Substitutions in a minibinder designed against a Sphingobacteriaceae heme-binding protein

The target was a heme-binding protein from Sphingobacteriaceae, or possibly one domain of it. The site was largely helical and combined hydrophobic and aromatic surfaces with histidines, glutamates and a cluster of basic residues.

Target sequence: MTGLAIALLILQFFQPSLNRSDELSAAHIENVYVLPENVKAILVQSCYDCHSNNTRYPWYSRIQPGAWFMAKHIQHGKAEVNFSDFGEYSVRRRRSKFRAMSGQIKNGEMPLWSYTLMHHHAVLSTEDKHILMDWFGRMEDSIK

Starting binder sequence: FLIFLVKLEIIQTKRMVQRIQRQLEEEEDEEEIEEKQEHIQRIQQYIQILQKFLNFLLYIIHQ

Structure prediction before any mutation:
Amino acid sequence: MTGLAIALLILQFFQPSLNRSDELSAAHIENVYVLPENVKAILVQSCYDCHSNNTRYPWYSRIQPGAWFMAKHIQHGKAEVNFSDFGEYSVRRRRSKFRAMSGQIKNGEMPLWSYTLMHHHAVLSTEDKHILMDWFGRMEDSIK
Amino acid sequence: FLIFLVKLEIIQTKRMVQRIQRQLEEEEDEEEIEEKQEHIQRIQQYIQILQKFLNFLLYIIHQ
């Protein structure tokens, strides 16, 4: 018990790098497309923490090993789709990303339950799911 | 408590691999296929690390 407690205290000194950027990229999805305000609000609240270059960090997100898990979730989320660099994707890849996002929301696969434990405001209501799925579908169809 | 959190992370991460594998089956763009394959490899390495961490925690508790 004492050894585990000491190891946890030491682990707190090995914090992963914060995912933050002070600059909005020209490739940011909000600079590439005009987002309806309701879509933007949902993305800011529920998606950008793991799918952009700028993450909100509540105080409890810095406690290890949760901070390590969060850093990995951000790394993996940005690898799947990064809204800060969305304009760098080809049109075909953008379409694939919109299709994937719509499907994941429909199946309840996103946001991750561990994310919603730390960010309960990120839970998508039925209305929010419809708003996102509708917009993602329209974007997929419109960008060819 | 900590063991429980690590187990949940492993389960969630394995579900992520399954989801990406399903997406890969339907993906036609060569660049996206390559990126998803590399992403799966990185995620699988993370799962191995988590399993080792869980085994370490279990070892400590049983001491």
């Amino acid at each position: 018990m004492t050894g585990l407690a000491i190891a946890l205290l030491i682990l707190q000194f090995f914090q992963p790098s914060l995912n933050r950027s002070d600059e909005l990229s020209a490739a940011h999805i909000e600079n590439v497309y005009v987002l309806p305000e309701n879509v933007k609000a949902i993305l800011v609240q529920s998606c950008y923490d793991c799918h952009s270059n700028n993450t909100r960090y509540p105080w409890y997100s810095r406690i290890q090993p949760g901070a390590w898990f969060m850093a990995k979730h951000i790394q993996h989320g940005k690898a799947e789709v990064n809204f800060s660099d969305f304009g760098e994707y080809s049109v075909r890849r953008r379409r694939s990303k919109f299709r994937a996002m719509s499907g994941q929301i429909k199946n309840g696969e996103m946001p991750l339950w561990s994310y919603t434990l730390m960010h309960h405001h990120a839970v998508l209501s039925t209305e929010d799911k419809h708003i996102l799925m509708d917009w993602f579908g329209r974007m997929e169809d419109s960008i060819k | 408590f900590l063991i429980f959190l690590v187990k949940l992370e492993i389960i969630q991460t394995k579900r992520m691999v399954q989801r990406i594998q399903r997406q890969l089956e339907e993906e036609e763009d060569e660049e996206e296929i390559e990126e998803k394959q590399e992403h799966i490899q990185r995620i699988q390495q993370y799962i191995q690390i988590l399993q080792k961490f869980l085994n370490f925690l279990l070892y400590i508790i049983h001491q």

The 63-residue binder consisted of two helices joined by an acidic loop. Each mutant was made from, and compared with, the best design up to that point, called the reference. All structures and binding outcomes were computational estimates, and none was measured experimentally.

The first mutant carried L5M/E31F/E32Y. Binder Leu5 had only grazed target Phe69, whereas Glu31 formed a salt bridge with target Arg93 and Glu32 bridged to both Arg93 and Lys97. The combination was predicted to impair binding and was dropped. The mutant could not be placed reliably on the target. Exchanging two carboxylates for aromatic rings beside basic residues was a plausible cause, although no substitution was tested alone.

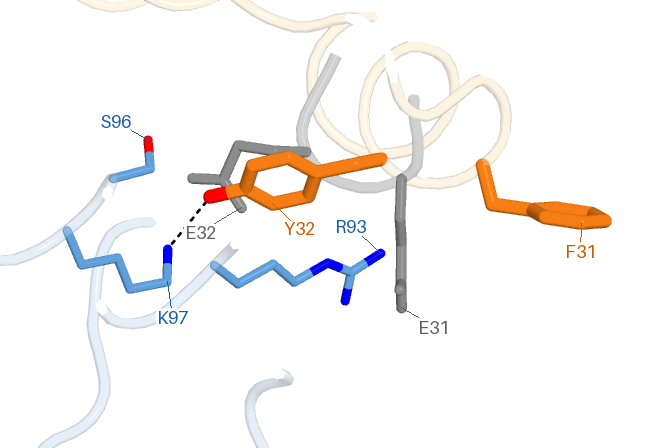
Binder substitutions E31F and E32Y, with old side chains in gray, new ones in orange, and target Arg93, Ser96 and Lys97 in blue. The close-ups each come from a single predicted structure, whose polar contacts are dashed; a bond that most other predictions lack is treated as absent in the text.

H39N/I49D altered the second helix, where binder His39 hydrogen-bonded to the backbone of target His76 and lay against His76, Ala79 and Glu80, and binder Ile49 touched target Trp68. This pair was predicted to improve binding, and the mutant became the reference. Asn39 kept the hydrogen bond and the Ala79 contact, and Asp49 still met Trp68. Binder Phe53 gained contact with Trp68, binder Met16 shifted from target His76 to Leu112, and binder Gln12 lost its hydrogen bond to target His73. The smaller asparagine may have let the helices settle differently.

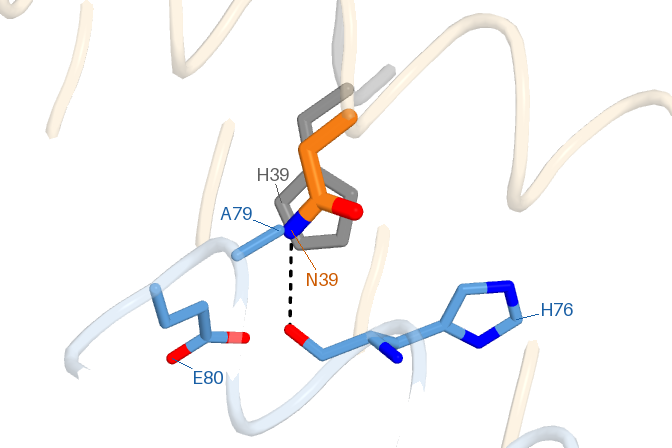
Binder substitution H39N with target His76, Ala79 and Glu80.

In L5R/L8M/R42E, the replaced binder residues were Leu5, at the edge of target Phe69, Leu8, against target Trp113, and Arg42, which brushed target Gln75, His76 and Ala79. Binding was predicted to improve, and all three substitutions were carried forward. Arg5 rested on Phe69, Met8 stayed on Trp113, and Glu42 hydrogen-bonded to Gln75. Turning marginal contacts into firmer ones probably helped, though the individual contributions were unresolved.

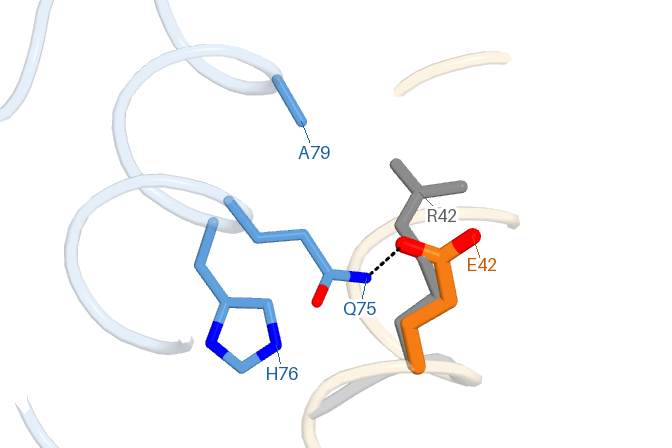
Binder substitution R42E with target Gln75, His76 and Ala79.

R19A/L50R changed one position in each helix. Binder Arg19 formed salt bridges with target Glu80 and Glu109 and a hydrogen bond with Gln104, while binder Leu50 sat against target Trp68 and Phe69. The pair was predicted to impair binding severely and was discarded. No dependable model of the complex emerged. Removing the partner of two glutamates, putting a charge into a hydrophobic contact, or both could have been responsible.

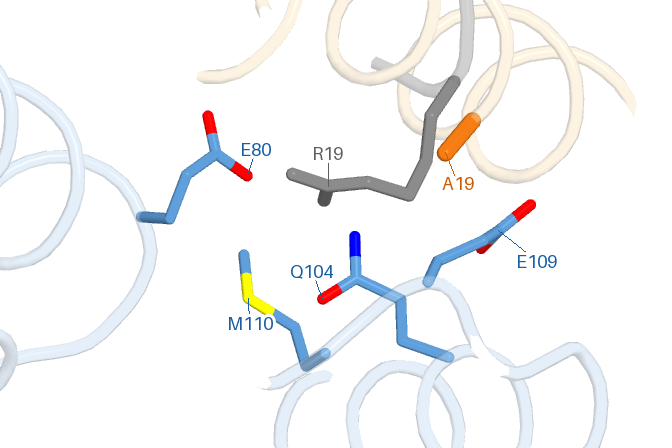
Binder substitution R19A with target Glu80, Gln104, Glu109 and Met110.

The single substitution I60L replaced a binder isoleucine that touched target Leu4. Predicted binding was essentially unchanged, and the reference was retained. Leu60 made the same contact, as might be expected from a side chain of similar size and hydrophobicity.

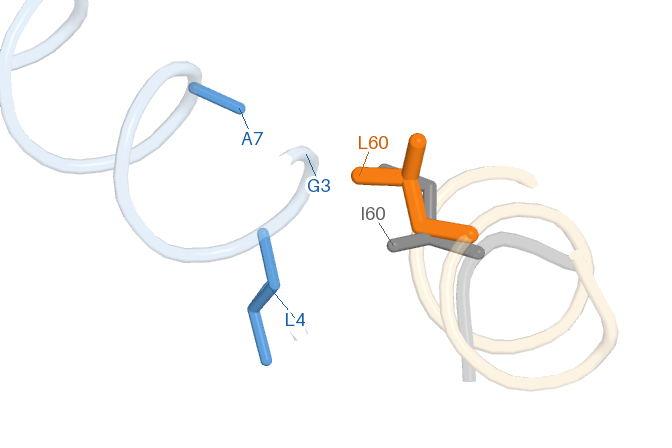
Binder substitution I60L with target Gly3, Leu4 and Ala7.

I10M exchanged an isoleucine in the binder's first helix that had no persistent contact with the target. It was predicted to leave binding about the same and was not adopted. Met10 also stayed out of the interface, which probably accounted for the result.

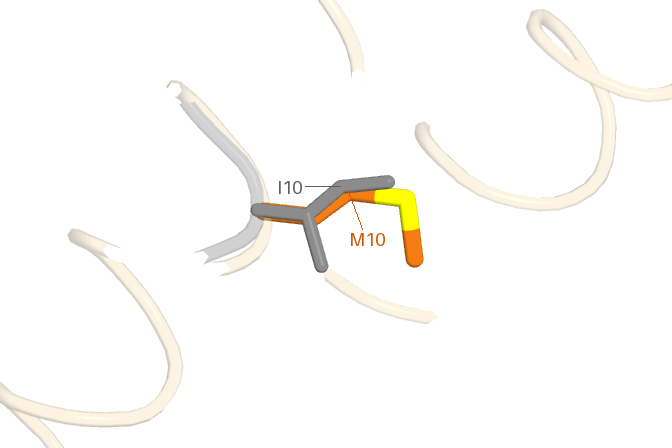
Binder substitution I10M, with no target residue near enough to be drawn.

R5A/E35R replaced binder Arg5, which lay on target Phe69, and binder Glu35, which paired with target Arg93 and Lys97. These substitutions were predicted to impair binding, so the reference stood. Ala5 scarcely reached Phe69, Arg35 put a positive charge near Arg93, and binder Asn39 lost its hydrogen bond to the target backbone. Both charge repulsion and reduced packing may have contributed.

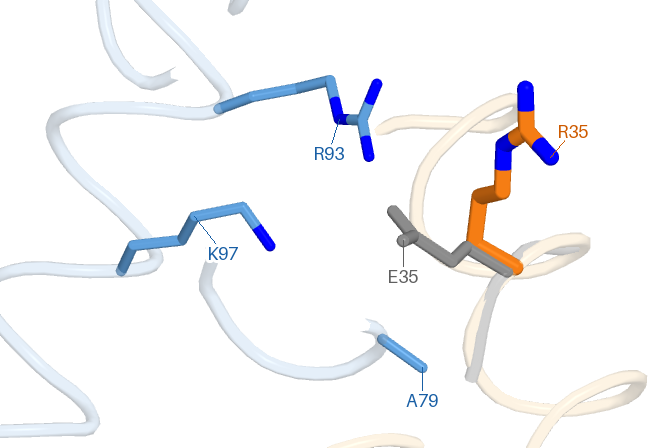
Binder substitution E35R with target Ala79, Arg93 and Lys97.

L2F/E32D/D49E involved binder Leu2, which touched target Pro65, Glu32, which bridged to target Arg93 and Lys97, and Asp49, which touched target Trp68. The prediction was for impaired binding, and the mutant was set aside. All of those contacts survived, and Phe2 additionally reached target Leu8. Binder Lys36 came close to target Lys97, a possible source of repulsion, but the contacts otherwise offered little explanation.

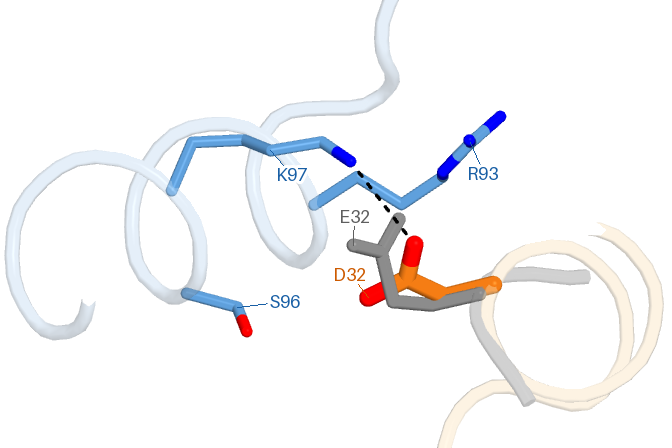
Binder substitution E32D with target Arg93, Ser96 and Lys97.

The next mutant was T13S/Q23E/I60L. Binder Thr13 had no stable target contact, Gln23 lightly touched target Glu80, Ala100 and Gln104, and Ile60 met target Leu4. Together the substitutions were predicted to improve binding, giving a new reference. Ser13 remained outside the interface and Leu60 stayed on Leu4. Glu23 hydrogen-bonded to Gln104, although it lay near the like charges of target Glu80 and Glu109, and binder Arg19 lost its own bond to Gln104. Binder Glu42 gained a salt bridge with target Lys72. The new polar contacts may have outweighed the costs; I60L alone had made little difference.

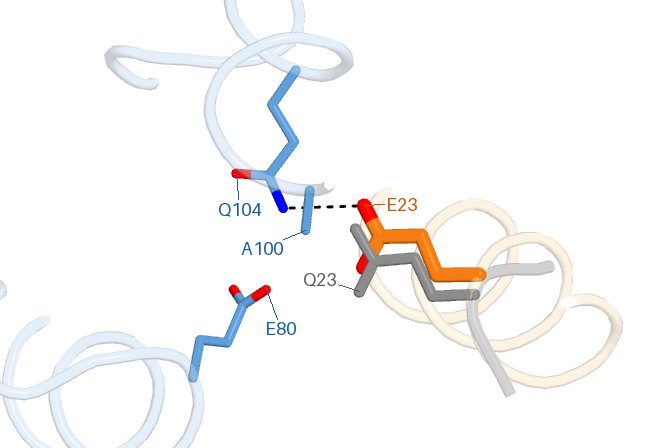
Binder substitution Q23E with target Glu80, Ala100 and Gln104.

L2P replaced the leucine near the binder's amino terminus that rested on target Pro65. This substitution was predicted to improve binding greatly and was carried forward. Pro2 made no lasting target contact, but binder Gln12 gained a hydrogen bond to the backbone of target Trp113. Proline is often tolerated in the first turn of a helix and may have adjusted how this one sat, though the contacts did not explain so large a gain.

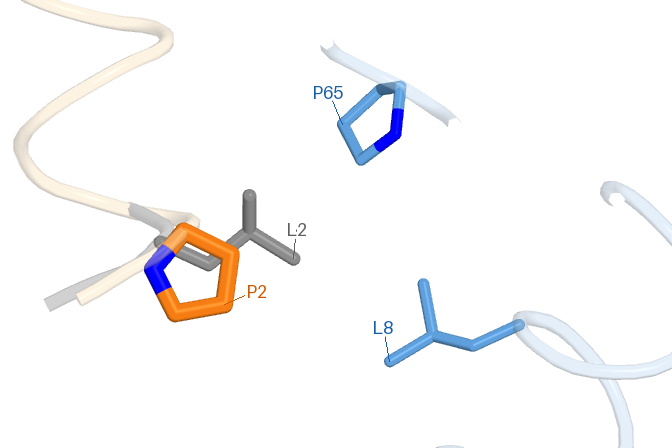
Binder substitution L2P with target Leu8 and Pro65.

In the binder's loop, D29E lengthened an aspartate that lay against target Arg92 and Arg93. No appreciable change in binding was predicted, and Asp29 was kept. Glu29 only skimmed the two arginines, and binder Glu28 lost its salt bridge with Arg92, suggesting that these loop contacts were not critical.

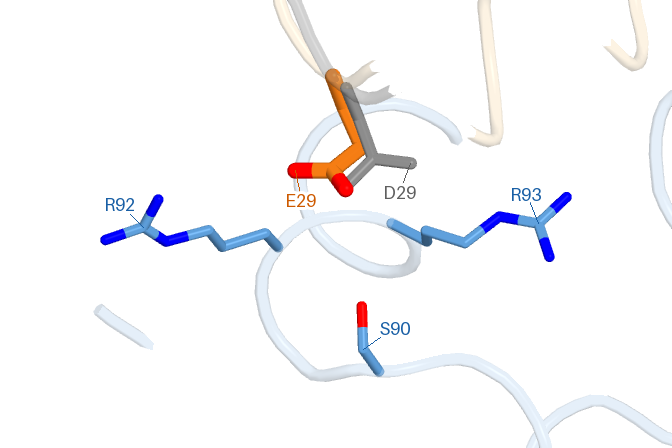
Binder substitution D29E with target Ser90, Arg92 and Arg93.

F53P replaced a phenylalanine in the binder's second helix that contacted target Leu11, Pro65 and Trp68. It was predicted to impair binding strongly and was rejected. Pro53 held none of those contacts, and binder Met16 moved from target His76 and Glu80 to Leu112. The likely causes were loss of the aromatic ring and distortion of the helix, since proline within a helix cannot donate the usual backbone hydrogen bond.

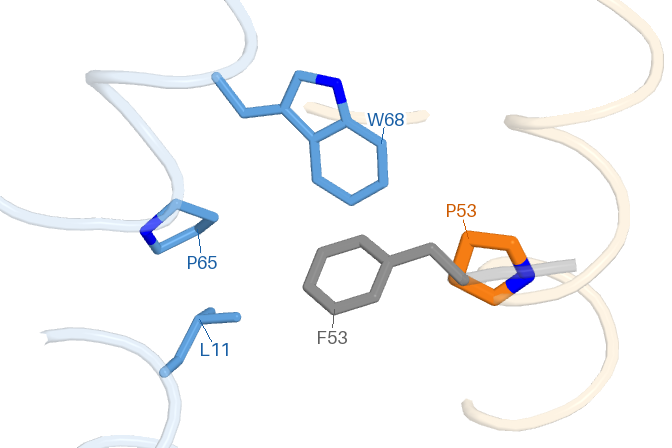
Binder substitution F53P with target Leu11, Pro65 and Trp68.

R22K/D29E/Y46L changed binder Arg22, which paired with target Glu109, Asp29, which touched target Arg92 and Arg93, and Tyr46, which lay against target Trp68, Lys72 and His76. A large impairment of binding was predicted, leaving the reference in place. Lys22 lost the salt bridge, Glu29 touched only Arg92, and Leu46 kept the tyrosine's partners. Binder Met16 again left target His76 and Glu80. Because D29E alone had been neutral, the shorter lysine, the missing ring or both were the likelier causes.

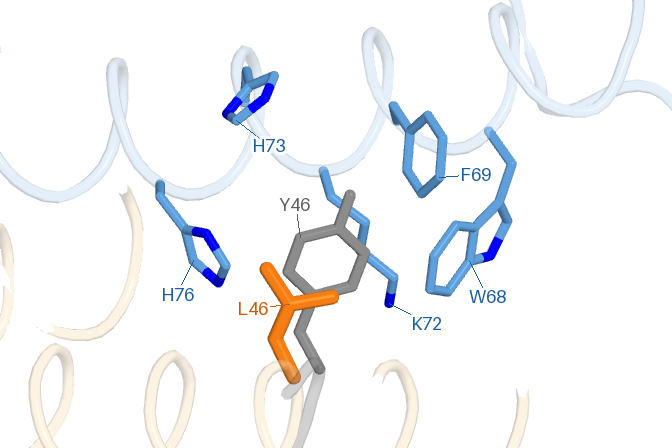
Binder substitution Y46L with target Trp68, Phe69, Lys72, His73 and His76.

In M16E/E35G/Y46K, binder Met16 had contacted target His76 and Glu80, Glu35 had touched target Ala79 and bridged to Arg93 and Lys97, and Tyr46 had met target Trp68, Lys72 and His76. The set was predicted to impair binding markedly and was not kept. Glu16 sat near the like charge of Glu80, Gly35 made no stable contact, and Lys46 kept the same neighbors as tyrosine. Repulsion, lost salt bridges, a more flexible helix and the missing ring were all possible contributors.

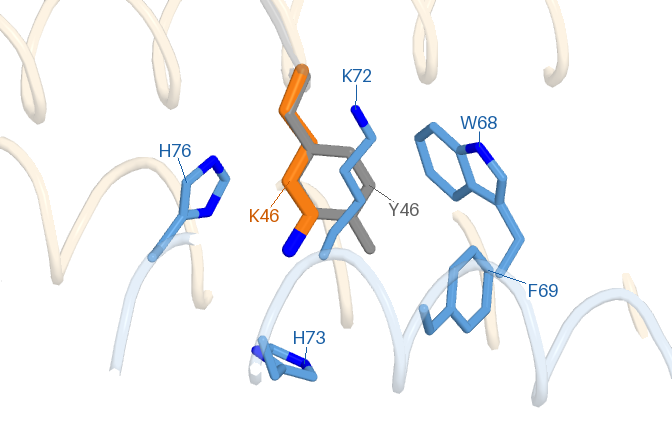
Binder substitution Y46K with target Trp68, Phe69, Lys72, His73 and His76.

M16R/D29E/N39K replaced binder Met16, on target His76 and Glu80, Asp29, on target Arg92 and Arg93, and Asn39, which bonded to the backbone of target His76 and touched Ala79. Binding was predicted to be severely impaired, and the reference was unchanged. The mutant's position on the target was too uncertain to assign contacts. Given the neutrality of D29E, long cationic side chains probably fitted poorly at one or both of the other positions.

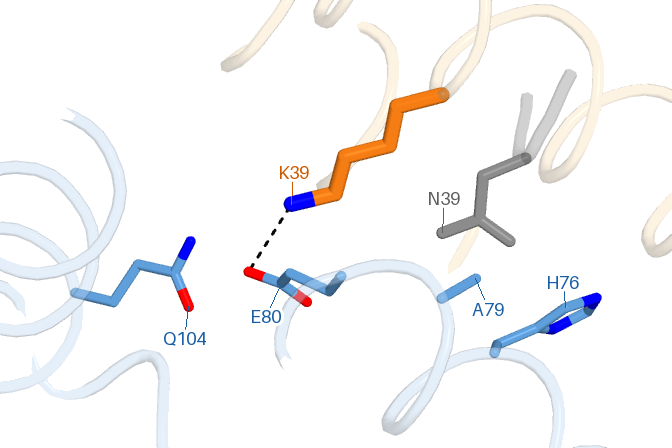
Binder substitution N39K with target His76, Ala79, Glu80 and Gln104.

R5N/E23S/N39Y altered binder Arg5, which rested on target Phe69, and Glu23 and Asn39, which hydrogen-bonded to target Gln104 and the His76 backbone, respectively. The substitutions were predicted to impair binding greatly and were discarded. Asn5 hardly reached Phe69, and Ser23 left the interface. Tyr39 kept the backbone bond and added one to target Glu80, but binder Met16 and Ile20 both lost contact with that glutamate. The bulky ring may have displaced them, although its effect could not be separated from the other losses.

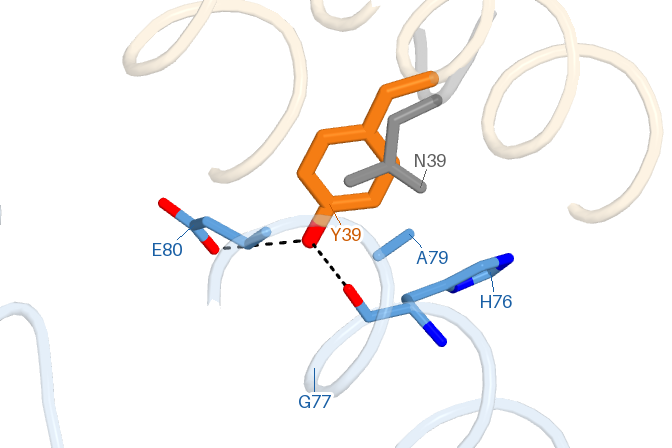
Binder substitution N39Y with target His76, Gly77, Ala79 and Glu80.

The best design overall was the reference established by L2P. It carried L2P/L5R/L8M/T13S/Q23E/H39N/R42E/I49D/I60L, which together were predicted to improve binding greatly over the starting design, and its interface was modelled with confidence.

Final binder sequence: FPIFRVKMEIIQSKRMVQRIQRELEEEEDEEEIEEKQENIQEIQQYIQDLQKFLNFLLYLIHQ

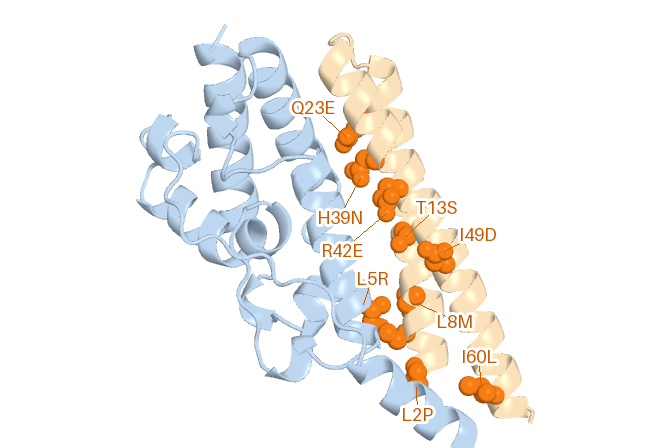
The final complex, with the target in pale blue, the binder in pale orange and side chains that differ from the start as orange spheres.

Overall, the predictions favored a binder that matched both the charged and the aromatic parts of the site. Glutamates at binder positions 31, 32 and 35 faced target Arg93 and Lys97, binder Arg19 and Arg22 paired with target Glu80 and Glu109, and binder Glu42 engaged target Lys72 and Gln75. Large hydrophobic or aromatic binder residues, Tyr46, Leu50 and Phe53, covered the surface around target Trp68, while the long side chains of binder Arg5 and Met8 reached target Phe69 and Trp113. Near target His76, the preferred binder residues were an uncharged Met16 and a compact, hydrogen-bonding Asn39, and binder Gln12 bonded to the target backbone at Trp113 and Ser114.

Proline was favored at binder position 2 and disfavored at 53, the only large effects traced to single substitutions. On the less direct evidence of combined substitutions, the predictions argued against removing or reversing the binder's negative charges at 31, 32 and 35, shortening its interface arginines, replacing Tyr46, placing charges at 16 or 50, and introducing large side chains at 39.